# A nanobody against a HEPN domain protein, one mutant at a time

The surface this nanobody covers is mostly helical, with stretches of loop alongside, and it mixes leucines and threonines with acidic and basic side chains. It belongs to a MAE-28990/MAE-18760-like HEPN domain-containing protein from Enterobacterales, and the sequence here may be just one domain of that protein.

Target: MDRAQQLIVFQSQTKNVKELDRAWRIAKISLNLALKNDRDTEARIHTKTLSLIYSAWTEALFSKLIHTPYGFELSEIEDIKKIKGMEAKWRRCLKLAKAKVLSAPTFNSVQLSSAEIYIKKLIIDYVKTPSTLRNRIAHGQWVVAFQGDSVTDISSDLTLAIEELNVVALDNLKMGFKGLADIIEAMIESPNNAFVKDYTKVESDLKSNLSRRSGYTLVGHIQSLKEKYAYRLLKPTRLANCICAIQDDG

Starting nanobody: QVQLVESGGGLVQAGGSLRLSCAASGSIDGILLMGWYRQAPGKQRELVAAISRFFGPRYADSVKGRFTISRDNAKNTVYLQMNSLKPGDTAVYYCNLLRPEEKTFTPYWGQGTQVTVSS

In silico complex, binder last:
């Protein structure tokens, strides 16, 4: 691969990420409508569809990231691509990104140490742990999950996790994965400028956002959707012309 | 690699309460879920309750409204509050932890704690 090919891949995967972001937003509208209307079967199916869009989005985003102009060297991109397993690829990205920051004229050793610890946690939480559920769903295990690569032994624990997967969990996964990618991008593209200047605030903001969402539940999400609907029925009807007065006379 | 230590079992009269605890230690990064199973003599092990960061608590139908699962992430400990106990709740209760590995997952089990509910 040469630098012209790298740029083509980066631009192409940028287009794919944009389309997958659009697909995500559209699929969520259908899912939220099903949740609001207590259509459990539709909601379960839309959740798996959203999970597949998420999985494709993570692959396109990762490919875009490693091909970022002024980021990794061509030999580093090839080395990352040869590694088997997404978690191992991300750990290699961290190692190489750390080396770029260490080589920068203005690196901050405390900041880099903090970033490495936090990135390792993000890889565990947003790459390693979700990959098992993602792989099961991509291979058609939407209702019953099996242990390992064998389809002879049912896993009741994975089956439960697949049954309970929901839009709130998927939103949290997307936020965490994007945050991980953004940090690595800053380290490789701007190790002695944007990373040095902004990382402490980026870490703090990401932690705060993820912490705030950790208390948000599917039950709370559904209640919020139903409350917005009830509010719109009352408010638009009561404010629109004489229609509000007619309805209130009933 | 992963150690699970249950506590809080015992003998209790019907209508009584117990609180089970399970502390996890060792290589516990990346936990998908933690939970409680039970096995009565001559019966298969069955799910009682589970909790993960991806979903809230889940309960077997036979314990809904009576049992409450919770997790203390700082202590890596899961609790099962068991209220309104019935003789049919008599079983060995096992703590369970599911940890994803590269190509598979590994369930880890505690040694179990006996719960006996007398009439």
């Amino acid at each position: 691969m040469d630098r012209a090919q790298q740029l083509i891949v980066f631009q192409s995967q940028t287009k794919n990420v944009k389309e997958l972001d659009r697909a995500w937003r559209i699929a969520k509208i259908s899912l939220n409508l099903a949740l609001k209307n207590d259509r459990d079967t539709e909601a379960r199916i839309h959740t798996k569809t959203l999970s597949l869009i998420y999985s494709a989005w993570t692959e396109a985003l990762f490919s875009k990231l490693i091909h970022t102009p002024y980021g990794f060297e061509l030999s580093e991109i090839e080395d990352i691509k040869k590694i088997k397993g997404m978690e191992a690829k991300w750990r290699r990205c961290l190692k190489l990104a750390k080396a770029k920051v260490l080589s920068a004229p203005t690196f901050n050793s405390v900041q880099l140490s903090s970033a490495e610890i936090y990135i390792k946690k993000l890889i565990i939480d947003y790459v390693k742990t979700p990959s098992t559920l993602r792989n099961r769903i991509a291979h058609g295990q939407w209702v019953v999950a099996f242990q390992g690569d064998s389809v002879t032994d049912i896993s009741s624990d994975l089956t439960l996790a697949i049954e309970e997967l929901n839009v709130v969990a998927l939103d949290n996964l997307k936020m965490g994965f994007k945050g991980l990618a953004d940090i690595i991008e800053a380290m490789i593209e701007s190790p002695n400028n944007a990373f040095v200047k902004d990382y402490t605030k980026v870490e703090s903001d990401l932690k705060s956002n993820l912490s705030r969402r950790s208390g948000y539940t599917l039950v709370g999400h559904i209640q919020s959707l139903k409350e917005k609907y009830a509010y719109r029925l009352l408010k638009p009807t009561r404010l629109a012309n004489c229609i509000c007065a007619i309805q209130d006379d009933g | 690699q992963v150690q699970l230590v249950e506590s809080g079992g015992g003998l209790v009269q019907a209508g009584g309460s117990l609180r089970l605890s399970c502390a996890a230690s060792g290589s516990i990064d990346g936990i998908l879920l933690m939970g409680w199973y039970r096995q009565a003599p001559g019966k298969q092990r069955e799910l009682v309750a589970a909790i993960s960061r991806f979903f809230g608590p889940r309960y077997a139908d036979s314990v809904k409204g009576r049992f409450t699962i919770s997790r203390d992430n700082a202590k890596n400990t899961v609790y099962l509050q068991m209220n309104s106990l019935k003789p049919g709740d008599t079983a060995v209760y096992y703590c369970n932890l599911l940890r994803p590995e590269e190509k598979t997952f590994t369930p880890y089990w505690g040694q179990g704690t006996q719960v006996t509910v007398s009439s």

All structures here are computer models, and the effects on binding are estimates that no experiment has checked. Residues are numbered sequentially along each chain, without an antibody numbering scheme. Mutations are always in the nanobody, and each mutant is built from and compared with the working design, the best one so far.

## The nanobody's three binding loops

The first mutant combines Leu32 to Tyr in CDR1 with Leu98 to Phe in CDR3. The starting nanobody has no reliable placement on the target, so neither leucine has known partners. The pair is predicted to diminish binding. The placement remains uncertain, which leaves no contacts to explain the result.

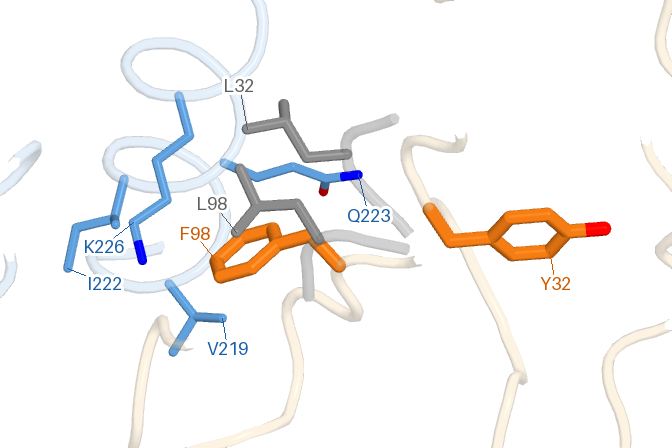
Leu32 to Tyr and Leu98 to Phe near target Val219, Ile222, Gln223 and Lys226, with the old binder laid onto the new pose and old side chains in gray, new ones in orange and target residues in blue. Here and below, any dashes link polar atoms that lie close in one sampled model; a bond that most other predictions lack is treated as absent in the text.

Leu33 to Phe changes another CDR1 leucine with no assignable partner. This mutant is also predicted to diminish binding, and it too fails to settle into a trustworthy position.

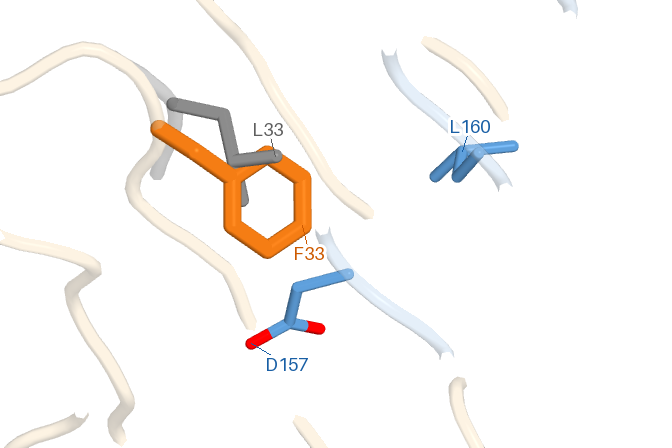
Leu33 to Phe, with target Asp157 and Leu160.

In CDR2, Phe55 to Met exchanges a ring, its contacts likewise unknown, for a flexible chain. The prediction is diminished binding. The models again offer no dependable interface to interpret, and the starting sequence remains the working design.

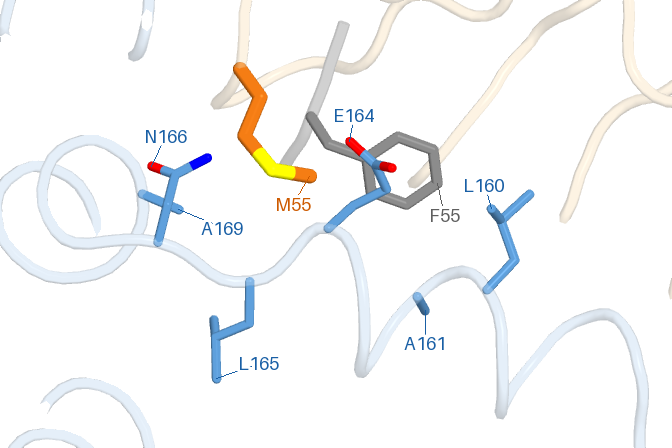
Phe55 to Met, with target Leu160, Ala161, Glu164 and their neighbors.

Phe105 to Pro replaces an aromatic residue in CDR3 that also has no established contacts. It is predicted to boost binding greatly and becomes the working design. The nanobody now takes up a well-defined position, with Pro105 against the target's Leu158. Proline restricts the backbone, so it may hold CDR3 in a shape that fits, although removing the bulky ring could also matter.

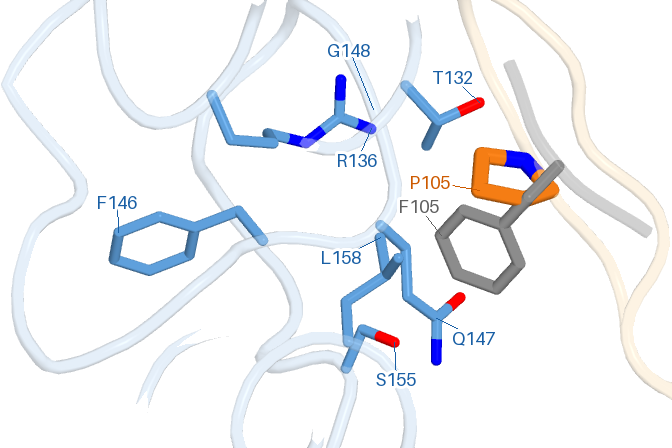
Phe105 to Pro, with target residues including Thr132, Gln147 and Leu158.

## CDR1 and CDR2 on the helical face

Gly30 to Ile adds a branched side chain where CDR1 only grazes the target's Ile124 and Thr129. Predicted binding diminishes sharply, and the nanobody loses its defined placement. Isoleucine may be too bulky here, or the loop may need a backbone shape that a residue branched so close to the main chain resists.

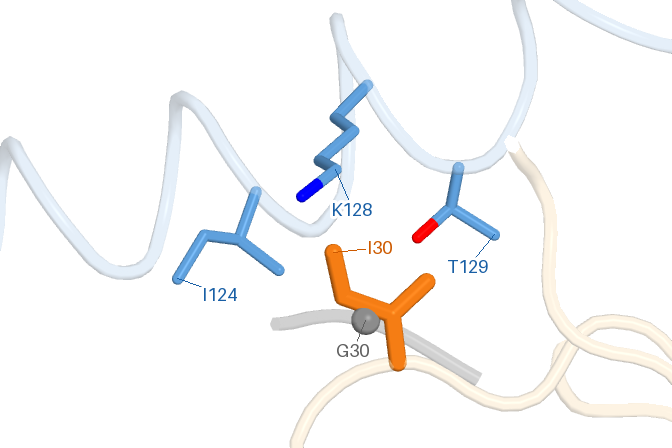
Gly30 to Ile, with target Ile124, Lys128 and Thr129.

Arg53 to His alters a CDR2 residue that lies against the target's Asp125 and Tyr126, forming a salt bridge to the first and a hydrogen bond to the second. Predicted binding is essentially unchanged, so Arg53 stays. Histidine still rests on Asp125 and hydrogen bonds to its backbone, while some contacts shift in the other loops. The salt bridge seems dispensable, perhaps because an exposed charge pair gains little over contact with water.

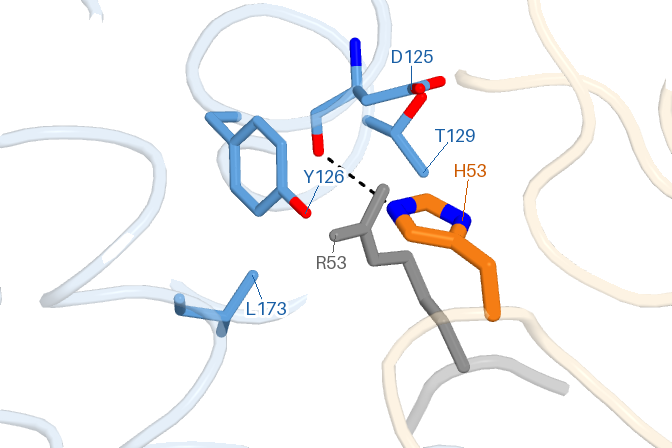
Arg53 to His, with target Asp125, Tyr126, Thr129 and Leu173.

Next door, Phe54 to Asn changes a ring that nestles among the target's Thr129, Pro130, Leu133, Leu165 and Leu173. The mutation is predicted to diminish binding severely. No reliable placement survives. A small polar amide probably cannot cover this largely nonpolar patch as the ring does.

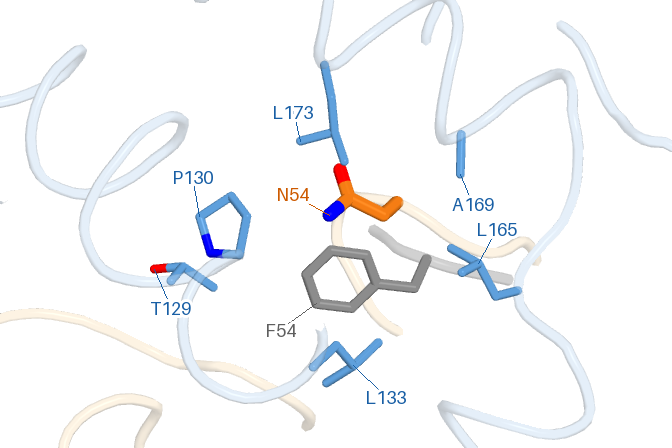
Phe54 to Asn, with the variant laid onto the earlier design's pose beside target Thr129, Pro130, Leu133, Leu165 and Leu173.

Another mutant pairs Gly30 to Ala with Arg58 to Lys. The glycine skims the target's Ile124 and Thr129, while the arginine lies on Leu160 and forms a salt bridge with Glu164. Together they are predicted to boost binding, and both enter the working design.

Ala30 rests against the target's Lys128. Lys58 keeps the Glu164 salt bridge but leaves Leu160, which the nanobody's framework Leu47 now touches. Meanwhile, the nanobody's Asp29 gives up contacts with target Arg91, Ile124 and Lys128. A methyl group may fit where isoleucine does not, but the gain cannot be assigned to either mutation alone.

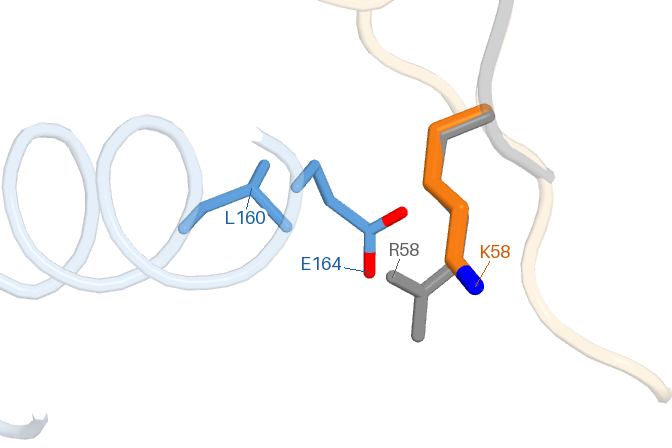
Arg58 to Lys, with target Leu160 and Glu164.

## CDR3 and the target's loop

Thr104 to Asp changes a residue that only brushes the target's Gln147 and Gly148. A boost in binding is predicted, and the aspartate is carried forward. It hydrogen bonds to the backbone of target Asp149, and the nanobody's Glu102 gains contact with target Ser131. A carboxylate is a good acceptor for a backbone NH, which may explain why it suits this spot despite the acidic neighbor.

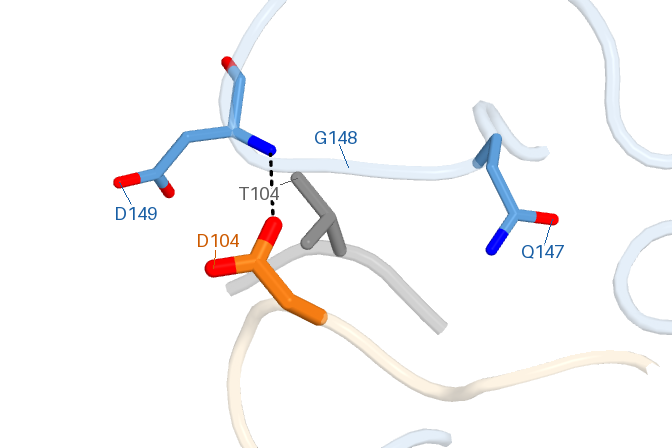
Thr104 to Asp, with target Gln147, Gly148 and Asp149.

## Around the target's Thr129

Phe54 to Tyr comes together with Glu102 to Asp. Phe54 occupies its nonpolar patch, while Glu102 lies along the target's Ser131 and Asn135, with a salt bridge to Arg134 and a backbone hydrogen bond to Arg136. This mutant is predicted to diminish binding greatly.

Tyr54 hydrogen bonds to the backbone of target Asp125 and keeps Thr129 and Leu173, but loses Pro130, Leu133 and Leu165. Asp102 holds no lasting contact, and the nanobody's Arg53 ends up near the like-charged target Lys121. The hydroxyl may draw the ring out of place, and aspartate may be too short to reach its partners. Either or both could be responsible.

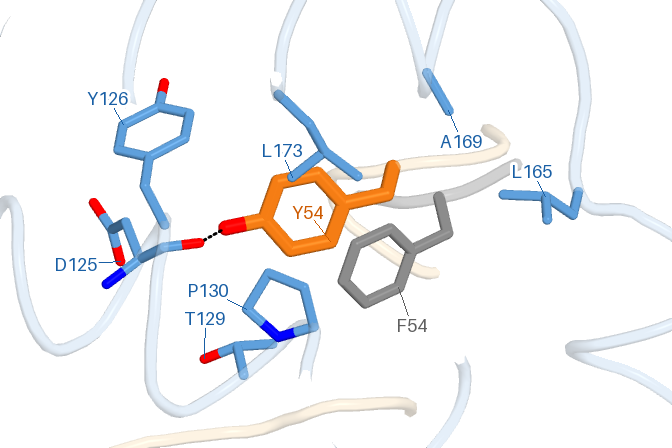
Phe54 to Tyr, with target residues including Asp125, Thr129, Pro130 and Leu173.

Leu33 to Ile and Phe54 to Trp change, respectively, a leucine resting on the target's Asp157 and the ring in the nonpolar patch. The combination is predicted to diminish binding. Ile33 adds contact with target Leu158, but Trp54 misses Leu133 and Leu165. The nanobody also loses the hydrogen bonds from Tyr37 to target Ser156 and Asp157, and from Asn96 to Asp157. The larger ring or the altered branching may shift the binder enough to break them.

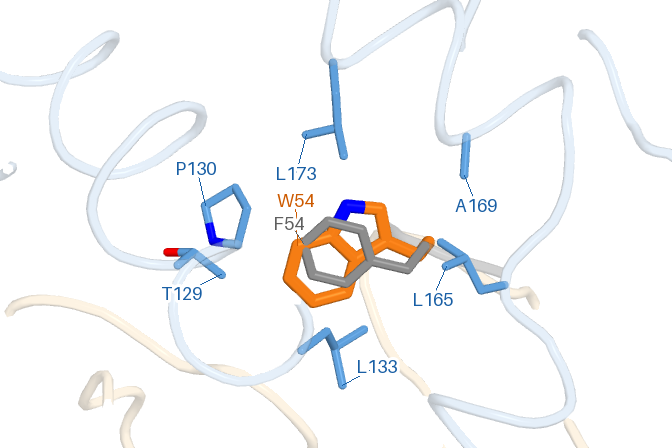
Phe54 to Trp, with target Thr129, Pro130, Leu133, Leu165 and Leu173.

Ala30 to Val is paired with Phe54 to Gln, changing both the methyl group against the target's Lys128 and the ring beside Leu133. Predicted binding is much diminished. Val30 touches target Ile124 as well as Lys128, but Gln54 makes only glancing contact with Asp125, Ala169 and Leu173. Its CDR2 neighbors slip too, Arg53 from target Asp125 and Phe55 from Leu160. Both mutations resemble earlier costly ones, a branched residue at 30 and an amide at 54, so both may contribute.

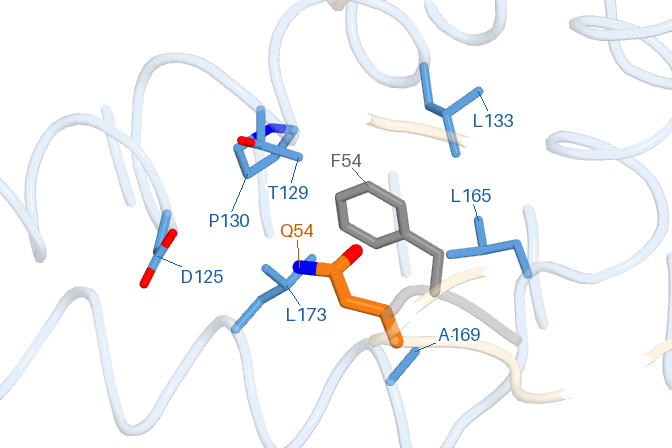
Phe54 to Gln, with target residues including Asp125, Leu133, Ala169 and Leu173.

Pro100 to Ser replaces a CDR3 proline that sits against the target's Thr129. It is predicted to diminish binding, and the proline stays. Serine keeps that contact and adds hydrogen bonds to target Thr132 and the backbone of Lys128 and Thr129. However, the nanobody's Glu102 loses its contacts with Ser131, Asn135 and Arg136. The proline probably helps shape the loop, and the new bonds seem not to repay that loss.

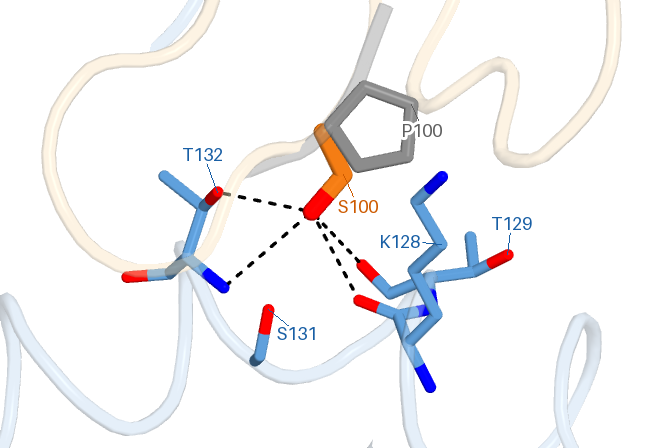
Pro100 to Ser, with target Lys128, Thr129, Ser131 and Thr132.

## The flanks of the interface

Pro107 to Leu changes a CDR3 residue in faint contact with the target's Gln147. The models predict a boost in binding, and leucine joins the working design. Leu107 itself only grazes Gln147 and Asp157. Elsewhere, the nanobody's Tyr37 settles against Asp157, and its Lys103 forms a backbone-to-backbone hydrogen bond with target Asp149. The benefit is probably indirect, with a less constrained backbone letting CDR3 meet the target's loop.

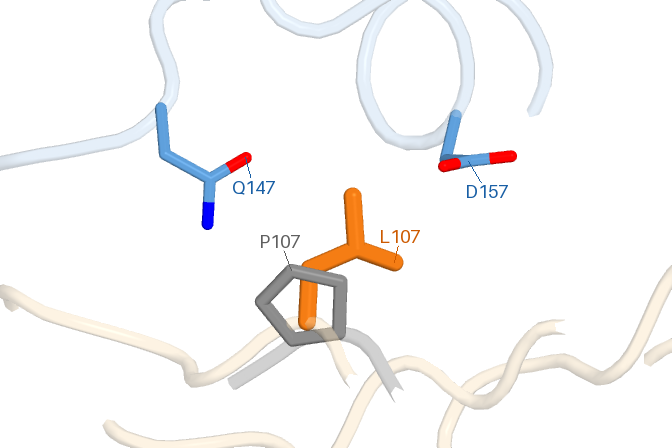
Pro107 to Leu, with target Gln147 and Asp157.

Asp29 to Asn removes a CDR1 charge that forms a salt bridge with the target's Lys128 but also lies near the like-charged Glu87. Predicted binding hardly moves, and Asp29 is retained. Asparagine only skims Ile124 and Lys128, while the nanobody's Glu101 takes over the salt bridge. That handover, along with relief from repulsion, may offset the loss.

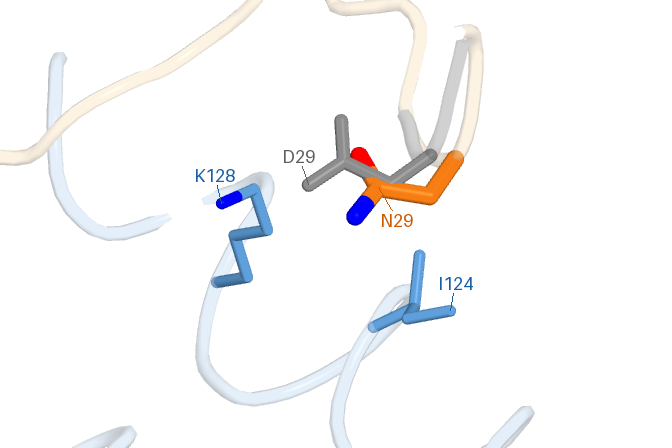
Asp29 to Asn, with target Ile124 and Lys128.

Phe55 to Met returns, now alongside Glu101 to Leu. Phe55 lies across the target's Leu160, Ala161 and Glu164, and the backbone of Glu101 hydrogen bonds to Thr132. The pair is predicted to diminish binding drastically, and the nanobody no longer has a dependable placement. Methionine also fared poorly alone in the starting sequence, which suggests that a flat ring suits this surface better, but Leu101 may share the blame.

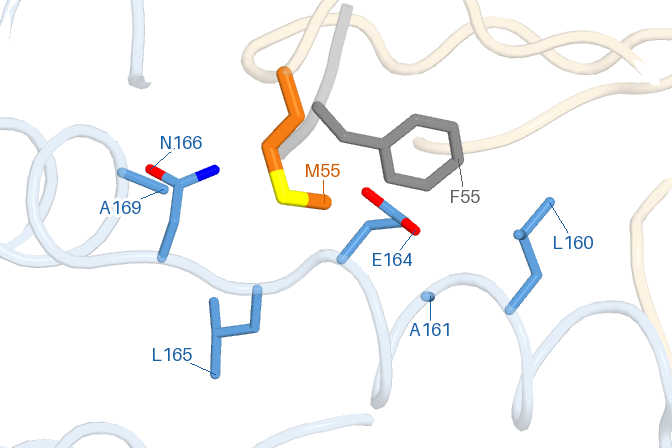
Phe55 to Met, with the variant laid onto the earlier design's pose beside target Leu160, Ala161, Glu164 and their neighbors.

## The whole interface

The best design overall carries Gly30 to Ala, Arg58 to Lys, Thr104 to Asp, Phe105 to Pro and Pro107 to Leu. It is predicted to bind far better than the starting nanobody, and its interface is modeled with confidence.

Final nanobody: QVQLVESGGGLVQAGGSLRLSCAASGSIDAILLMGWYRQAPGKQRELVAAISRFFGPKYADSVKGRFTISRDNAKNTVYLQMNSLKPGDTAVYYCNLLRPEEKDPTLYWGQGTQVTVSS

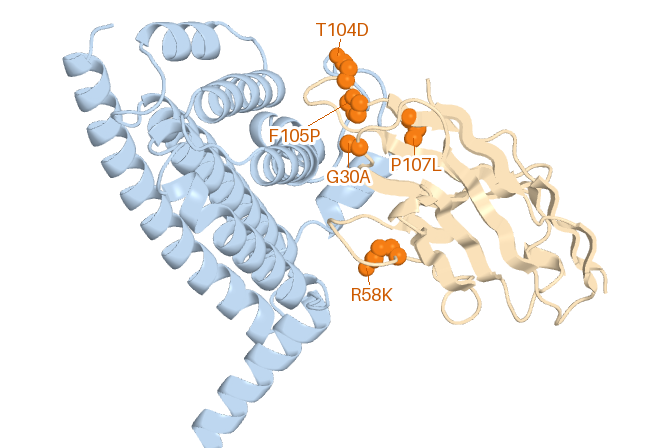
The whole final complex, with the target in pale blue, the nanobody in pale orange and the side chains that differ from the start as orange spheres.

## What this target wants from a binder

The predictions favor phenylalanine at nanobody position 54, against the target's Thr129, Pro130, Leu133 and Leu173. Every mutant replacing it fares worse, though only asparagine is tested alone. They also favor keeping Phe55 over target Leu160 and Ala161, with Lys58 paired to Glu164 nearby.

In CDR3, backbone shape appears central: the models prefer proline at 100 and 105, but leucine at 107. Asp104 supplies an acceptor for the backbone of target Asp149, and the long acidic side chain of Glu102 reaches target Arg134. The hydrogen bonds from the nanobody's Tyr37 and Asn96 to the target's Ser156 and Asp157 region also look worth preserving.

Position 30 seems to need a small residue such as alanine, while the charges at 29 and 53 appear negotiable. The predictions argue against branched bulk at 30, polar or larger replacements at 54, methionine at 55, and new hydrogen bonds that come at the expense of a neighbor's contacts.